Mutations in a nanobody directed at an OB-fold protein

The target is an OB-fold nucleic acid binding domain-containing protein from Paracoccaceae: MKKAILTSLSLAFPGMAFANLTIADLQPETQVTISGIVDRITDEDTFVLRDDSGEVEIYLGPNLVPVAVGSAVTVSGIVDDGLKLEIYAQSLETSEGETFTFQHDYN

The starting nanobody, numbered sequentially along its chain, is: QVQLQESGGGLVQAGGSLRLSCAASGSNILLYFMGWYRQAPGKQRELVAVIGWESIDYADSVKGRFTISRDNAKNTVYLQMDSLRPEDTAVYYCNAIRIKRRGDEYWGQGTQVTVSS

Structure prediction before any mutation:
Amino acid sequence: MKKAILTSLSLAFPGMAFANLTIADLQPETQVTISGIVDRITDEDTFVLRDDSGEVEIYLGPNLVPVAVGSAVTVSGIVDDGLKLEIYAQSLETSEGETFTFQHDYN
Amino acid sequence: QVQLQESGGGLVQAGGSLRLSCAASGSNILLYFMGWYRQAPGKQRELVAVIGWESIDYADSVKGRFTISRDNAKNTVYLQMDSLRPEDTAVYYCNAIRIKRRGDEYWGQGTQVTVSS
């Protein structure tokens, strides 16, 4: 699937291209889709996603991390704030097209 | 942080229906497990229904009669109550529990449901 490219730059350079959403662009309370590399697994249900702009914690609820460190993935979810921003993942797609979905069930 | 406002309660005859709404403000309901509780006079507050992102659980006493749902675009949760019985008479409360921070729990003011025989 081709990425959508949005262009915007608030500096005085008209015509500059918009990059895809990066980890540095994340805003709390928003639903996002973001790509990166699994940098490390920090708990059975949590990993760190990294792109060129930074890193963000990905929380899967009561679900095990289904991918290995080094995997290229695209994560969709909602951004929560705390000490650092984190994403509650709804889904994860690997570069091979395998898709995982996560439910954050009350229990 | 999140504020919850229930509406839709009232007086209804047994066998009737009501739809409760819980409008949330100040935070996105996707960050929360959302639920409905009720408290009848002299009784402890009890769970009626809870909804996660895709999963739903109901108290046994309401299964098949009540349906919880949500509209994320409107930041609102609903409880459709059908085949109402006098024992469903209670104050109904909307509840939100922050998904990762389960100590962060929020309650609405409640809405009275009264089912007459």

All structures and binding outcomes here are computed predictions, not measurements.

The first design places aspartate in place of Gly103 in the binder's CDR3, and predicted binding improves. Neither residue makes steady contact with the target, so the effect may be indirect. Elsewhere, binder Asp57 gains a hydrogen bond to target Asn107, and binder Arg102 gains one to the backbone of target Tyr106. This design becomes the baseline.

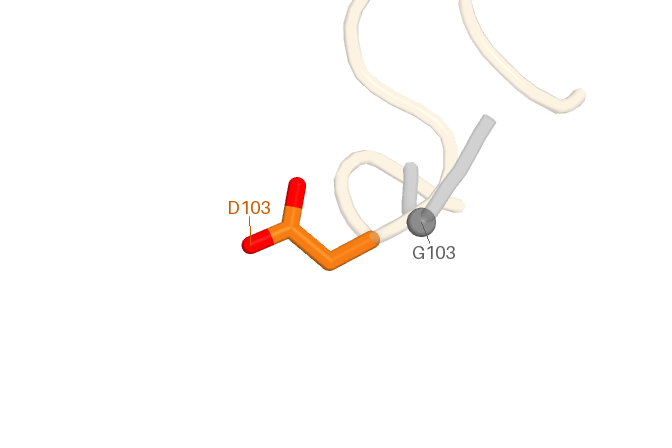
Aspartate in place of Gly103, with no target residue near enough to draw; close-ups show old side chains in gray, new ones in orange and target residues in blue. Each close-up shows one of several predicted models, with close polar atoms joined by dashes; only those that persist from model to model count as bonds in the text.

With arginine in place of Glu54 in CDR2, predicted affinity falls sharply. The glutamate lies against target Gln103 and hydrogen-bonds to it, whereas the variant cannot be placed reliably on the target. A longer, positive side chain may fit poorly here, and the baseline stands.

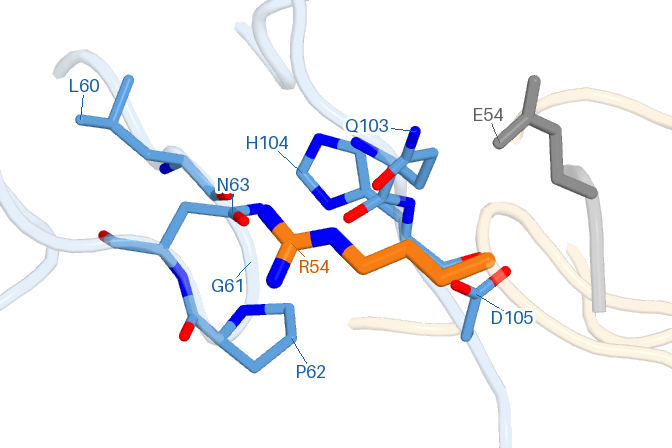
Arginine in place of Glu54, overlaid on the earlier pose near target Gln103, His104 and Asp105.

The variant with valine in place of Leu31 in CDR1 is a weaker predicted binder than the baseline. Leucine touches target Ile78, Asp80 and Tyr88, while valine reaches only the first two. The shorter side chain probably gives up useful nonpolar contact with the tyrosine ring, and leucine stays.

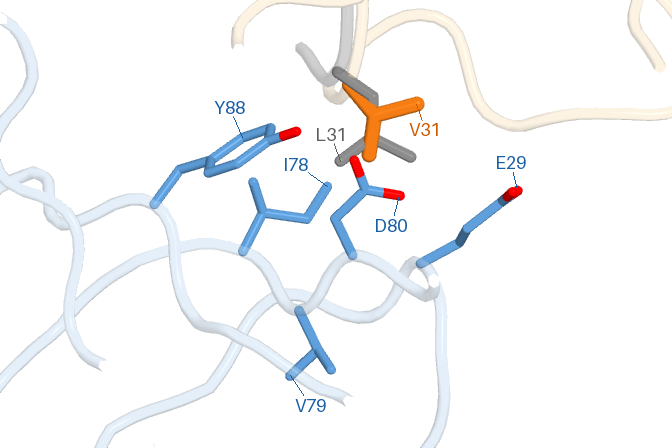
Valine in place of Leu31, with target Ile78, Asp80 and Tyr88.

Modelled binding with leucine in place of Arg101 in CDR3 worsens greatly. Arginine forms a salt bridge with target Asp80, but leucine finds no lasting partner. The salt bridge from binder Arg98 to target Glu29 also disappears, as do both hydrogen bonds gained with Asp103. A nonpolar side chain seems ill suited to this acidic patch, and it is dropped.

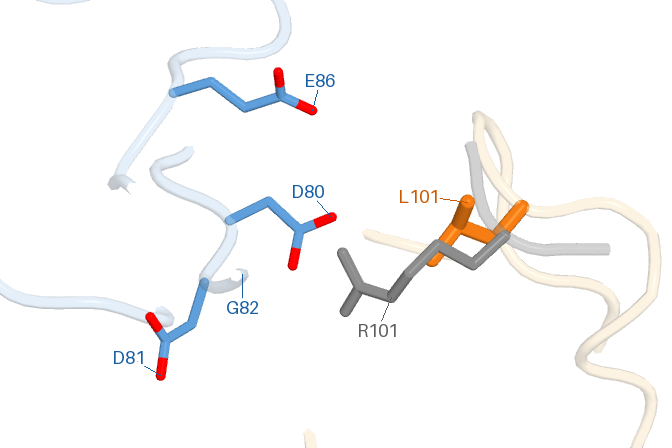
Leucine in place of Arg101, with target Asp80, Asp81 and Glu86.

With valine in place of Leu30 in CDR1 and methionine in place of Arg101, computed affinity drops steeply, and no dependable pose emerges. In the baseline, Leu30 rests against target Gln31 and Ile78, and Arg101 pairs with target Asp80. Methionine cannot supply that charge, but the two effects cannot be separated. Neither mutation is kept.

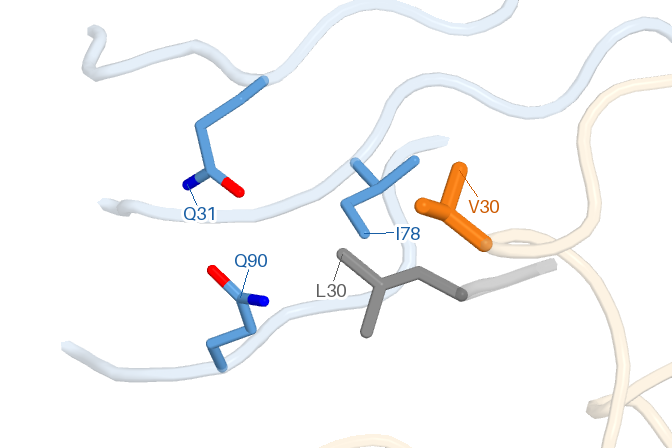
Valine in place of Leu30, with target Gln31, Ile78 and Gln90.

The design with lysine in place of Ser55 in CDR2 is predicted to bind far more weakly than the baseline. Serine sits against target Asp105 and hydrogen-bonds to it. Lysine bonds to that residue only through its backbone, forming no salt bridge, and the hydrogen bonds from binder Asp57 and Arg102 are lost. Small size appears to matter more than opposite charge, and serine remains.

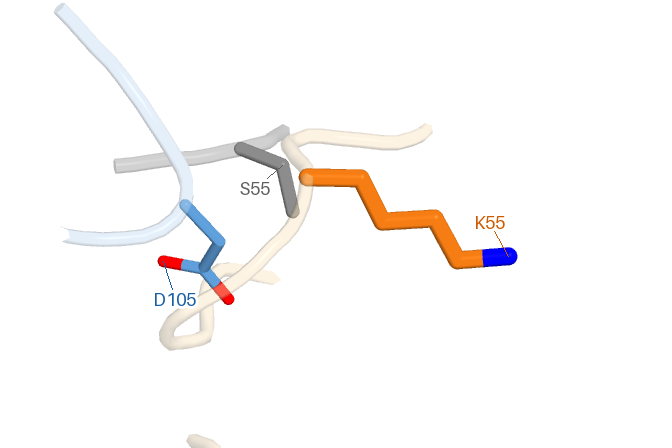
Lysine in place of Ser55 beside target Asp105, with the earlier binder overlaid on the new pose.

Predicted binding with tyrosine in place of Arg98 in CDR3 deteriorates markedly. Arginine forms salt bridges with target Glu29 and Asp80, which a neutral ring cannot reproduce. The variant's position on the target is uncertain, so the lost charge is only a likely cause. The baseline is unchanged.

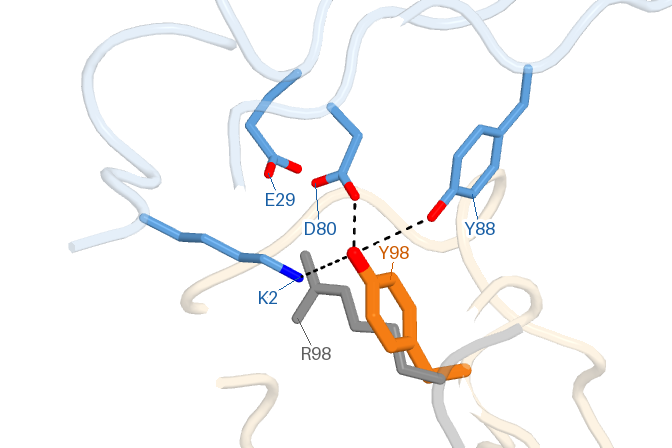
Tyrosine in place of Arg98, with target Glu29, Asp80 and Tyr88.

With serine in place of Trp53 in CDR2, expected affinity declines substantially. Tryptophan covers target Ile78, Tyr88, Ala89, Gln90 and His104, and its backbone hydrogen-bonds to that of His104. Serine only grazes Gln90 and His104, and binder Ser55 loses its hold on target Asp105. Serine is probably too small to cover this surface, and it is set aside.

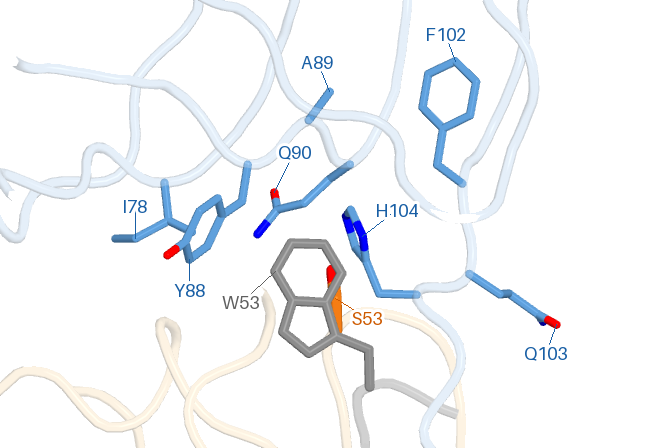
Serine in place of Trp53, with target Ile78, Tyr88, Gln90 and His104.

The variant with leucine in place of Phe33 in CDR1 is a much weaker predicted binder. Phenylalanine lies along target His104, Asp105 and Tyr106, and no reliable arrangement is found for the variant. A broad, flat ring may suit this aromatic stretch of loop better than a branched chain does. Phe33 is retained.

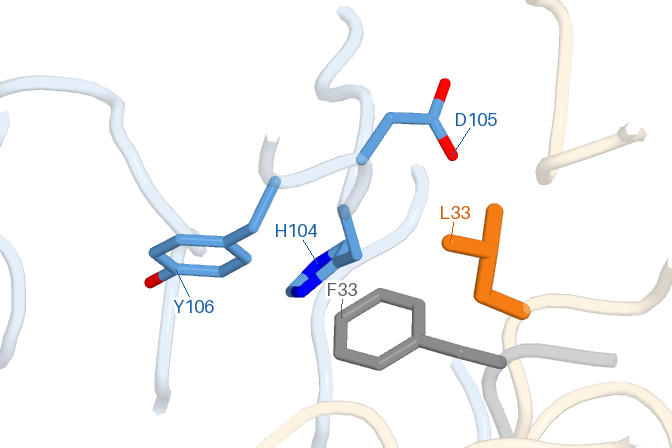
Leucine in place of Phe33, with target His104, Asp105 and Tyr106.

Computed binding with histidine in place of Arg101 improves. The salt bridge to target Asp80 gives way to a hydrogen bond with target Glu86. Binder Lys100 gains a backbone hydrogen bond to target Tyr88, although binder Arg98 loses its bridge to target Glu29. Set beside leucine and methionine, histidine suggests that this position needs a polar partner for the acidic patch, though not necessarily arginine. This design becomes the baseline.

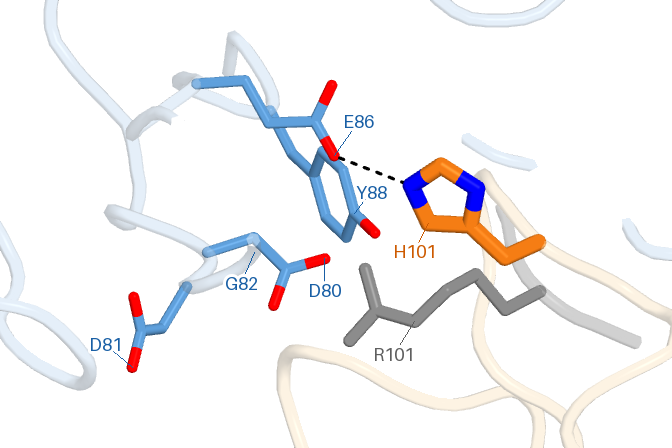
Histidine in place of Arg101, with target Asp80, Glu86 and Tyr88.

With leucine in place of Trp53 and glycine in place of Glu54, predicted affinity rises. Leucine gives up tryptophan's contacts with target Ile78 and Ala89 but keeps Tyr88, Gln90 and His104, and it pairs backbone to backbone with His104. Glycine replaces glutamate's contact with target Gln103 by a backbone hydrogen bond. Binder Asn28 and Tyr37 gain hydrogen bonds to target Glu29 and Tyr106, respectively, while binder Ser55 releases target Asp105. The slimmer loop may settle more closely, though neither mutation can be credited alone. Both enter the baseline.

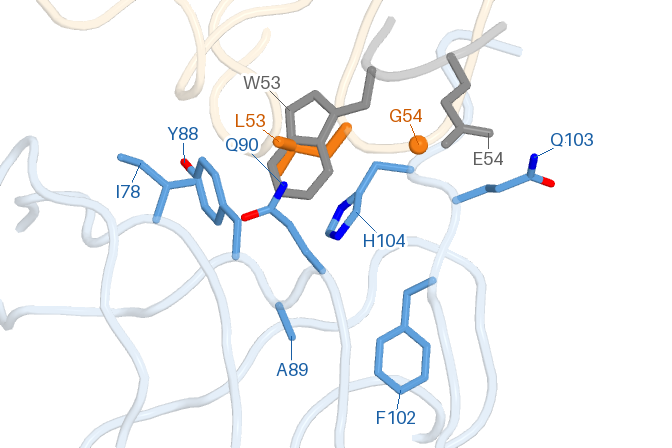
Leucine in place of Trp53 and glycine in place of Glu54, with target Tyr88, Gln90, Gln103 and His104.

The design with serine in place of Leu30 and tryptophan in place of Leu53 is expected to bind far more weakly than the baseline. Serine keeps contact with target Ile78 but loses Gln31. The restored tryptophan meets target Gln90 and His104 but, unlike leucine, misses Tyr88. Either loss could contribute, and both leucines stay.

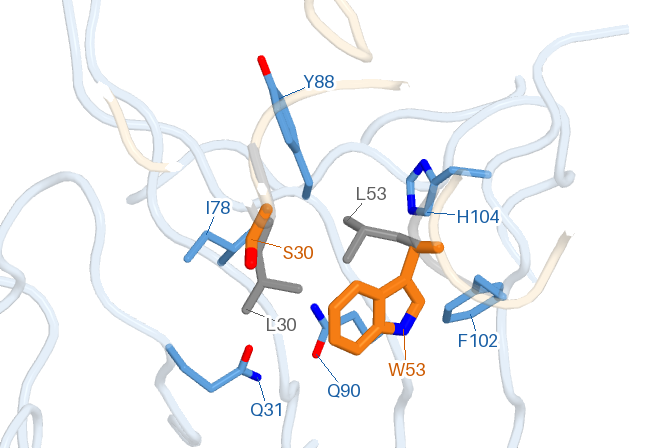
Serine in place of Leu30 and tryptophan in place of Leu53, with target Gln31, Ile78, Tyr88 and His104.

Modelled binding with glutamate in place of Ile97 and asparagine in place of Ile99, both in CDR3, worsens considerably. Glutamate keeps isoleucine's contact with target Tyr106 and adds a hydrogen bond, while asparagine keeps target Tyr88 but loses His104. Binder Lys100 loses a salt bridge to target Glu57, and binder Arg102 trades its hydrogen bonds to the backbone of target Asp105 and Tyr106 for a bridge to Asp81. These aromatic surfaces may prefer nonpolar partners, though the mutations are not tested separately. Both are discarded.

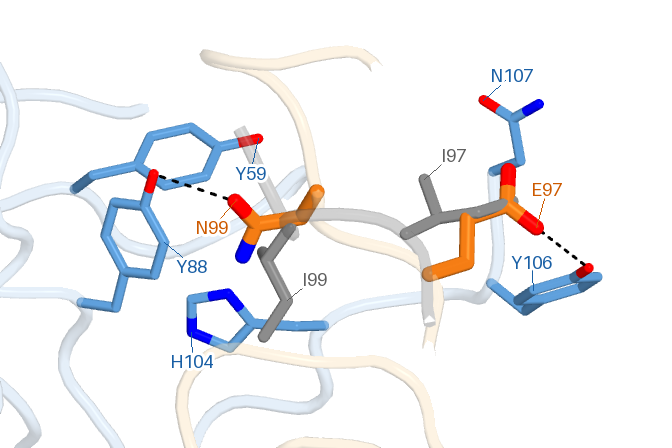
Glutamate in place of Ile97 and asparagine in place of Ile99, with target Tyr88, His104 and Tyr106.

With proline in place of Gly54, computed affinity falls. Proline touches target Gln103 but loses glycine's backbone hydrogen bond to it, and binder Leu53 slips off target Tyr88. Proline's rigid backbone, which lacks an amide hydrogen, plausibly accounts for both losses. Glycine remains.

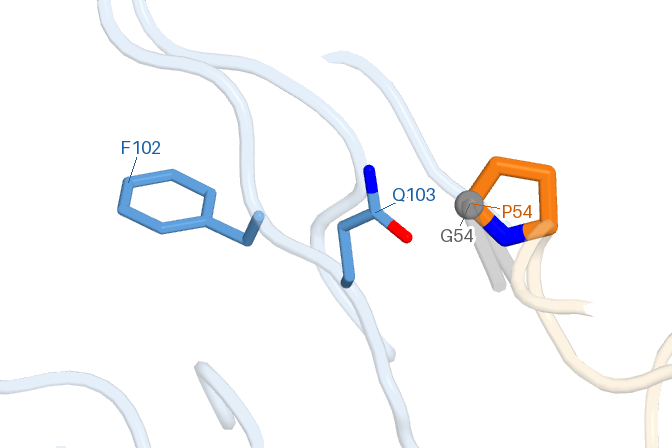
Proline in place of Gly54, with target Phe102 and Gln103.

The variant with arginine in place of Leu30 is a weaker predicted binder than the baseline. Arginine still touches target Ile78 and exchanges leucine's close fit against Gln31 for hydrogen bonds to Gln31 and Gln90. The contacts do not readily explain the decline, although exposed hydrogen bonds may be worth less than nonpolar burial. Leucine is kept.

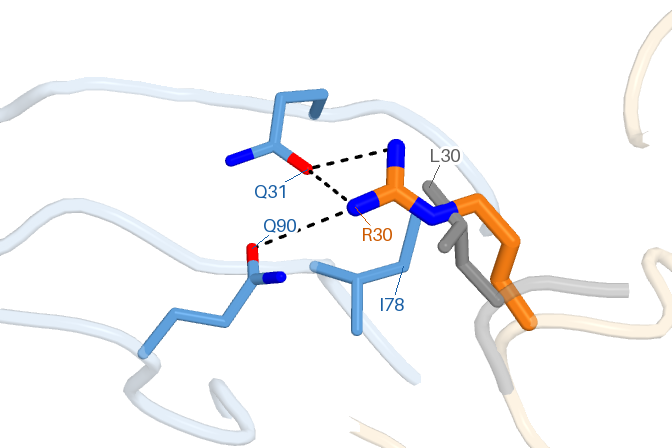
Arginine in place of Leu30, with target Gln31, Ile78 and Gln90.

Predicted binding with glycine in place of Arg102 in CDR3 worsens. Arginine hydrogen-bonds to the backbone of target Asp105 and Tyr106, whereas glycine makes no persistent contact, and binder Ile99 loses touch with target His104. The arginine probably helps hold this target loop, and it stays.

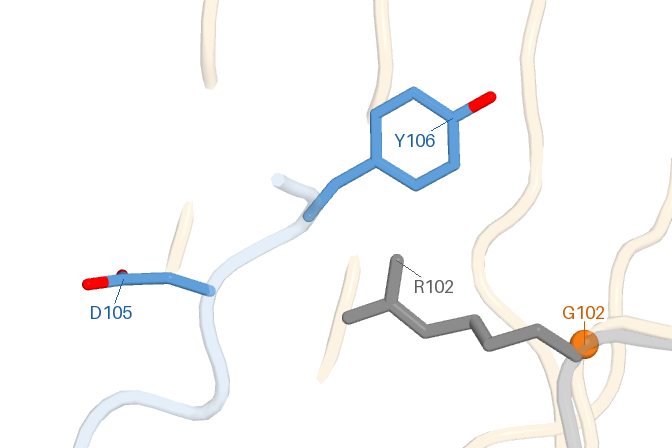
Glycine in place of Arg102, with target Asp105 and Tyr106.

The best design overall therefore carries Leu53, Gly54, His101 and Asp103. It has a confidently modelled interface and is predicted to bind far better than the starting nanobody.

Its sequence is: QVQLQESGGGLVQAGGSLRLSCAASGSNILLYFMGWYRQAPGKQRELVAVIGLGSIDYADSVKGRFTISRDNAKNTVYLQMDSLRPEDTAVYYCNAIRIKHRDDEYWGQGTQVTVSS

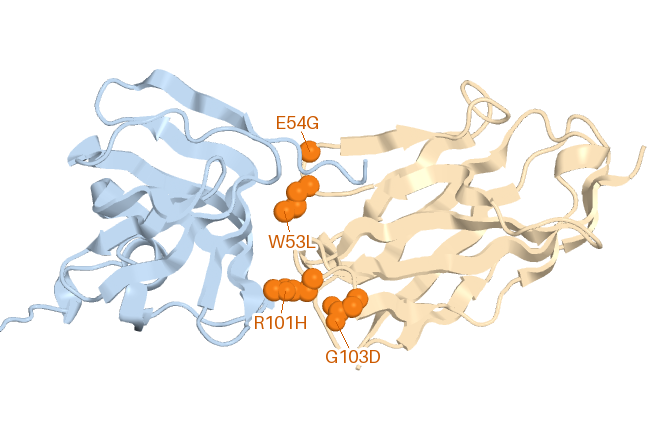
The final complex, with the target in pale blue, the binder in pale orange and side chains that differ from the start as orange spheres.

Against this target, the predictions favor a nonpolar center with polar partners around it. Binder Leu30, Leu31, Leu53 and Ile99 cover the strand surface around target Ile78 and Tyr88, while binder Phe33 and Ile97 meet the loop at target Tyr106. Along that loop, the favored partners are a compact Gly54 and Ser55 and a hydrogen-bonding Arg102. The target's acidic Glu57, Asp80 and Glu86 are matched by basic Arg98 and Lys100 and by polar His101, and binder Asp103 appears to help indirectly. The predictions disfavor shrinking the nonpolar side chains to valine or serine, making them polar, removing the ring at binder position 33, or putting an uncharged residue at 98 or a nonpolar one at 101. They also disfavor proline at 54 and long basic side chains at 30, 54 or 55, even though the target is acidic.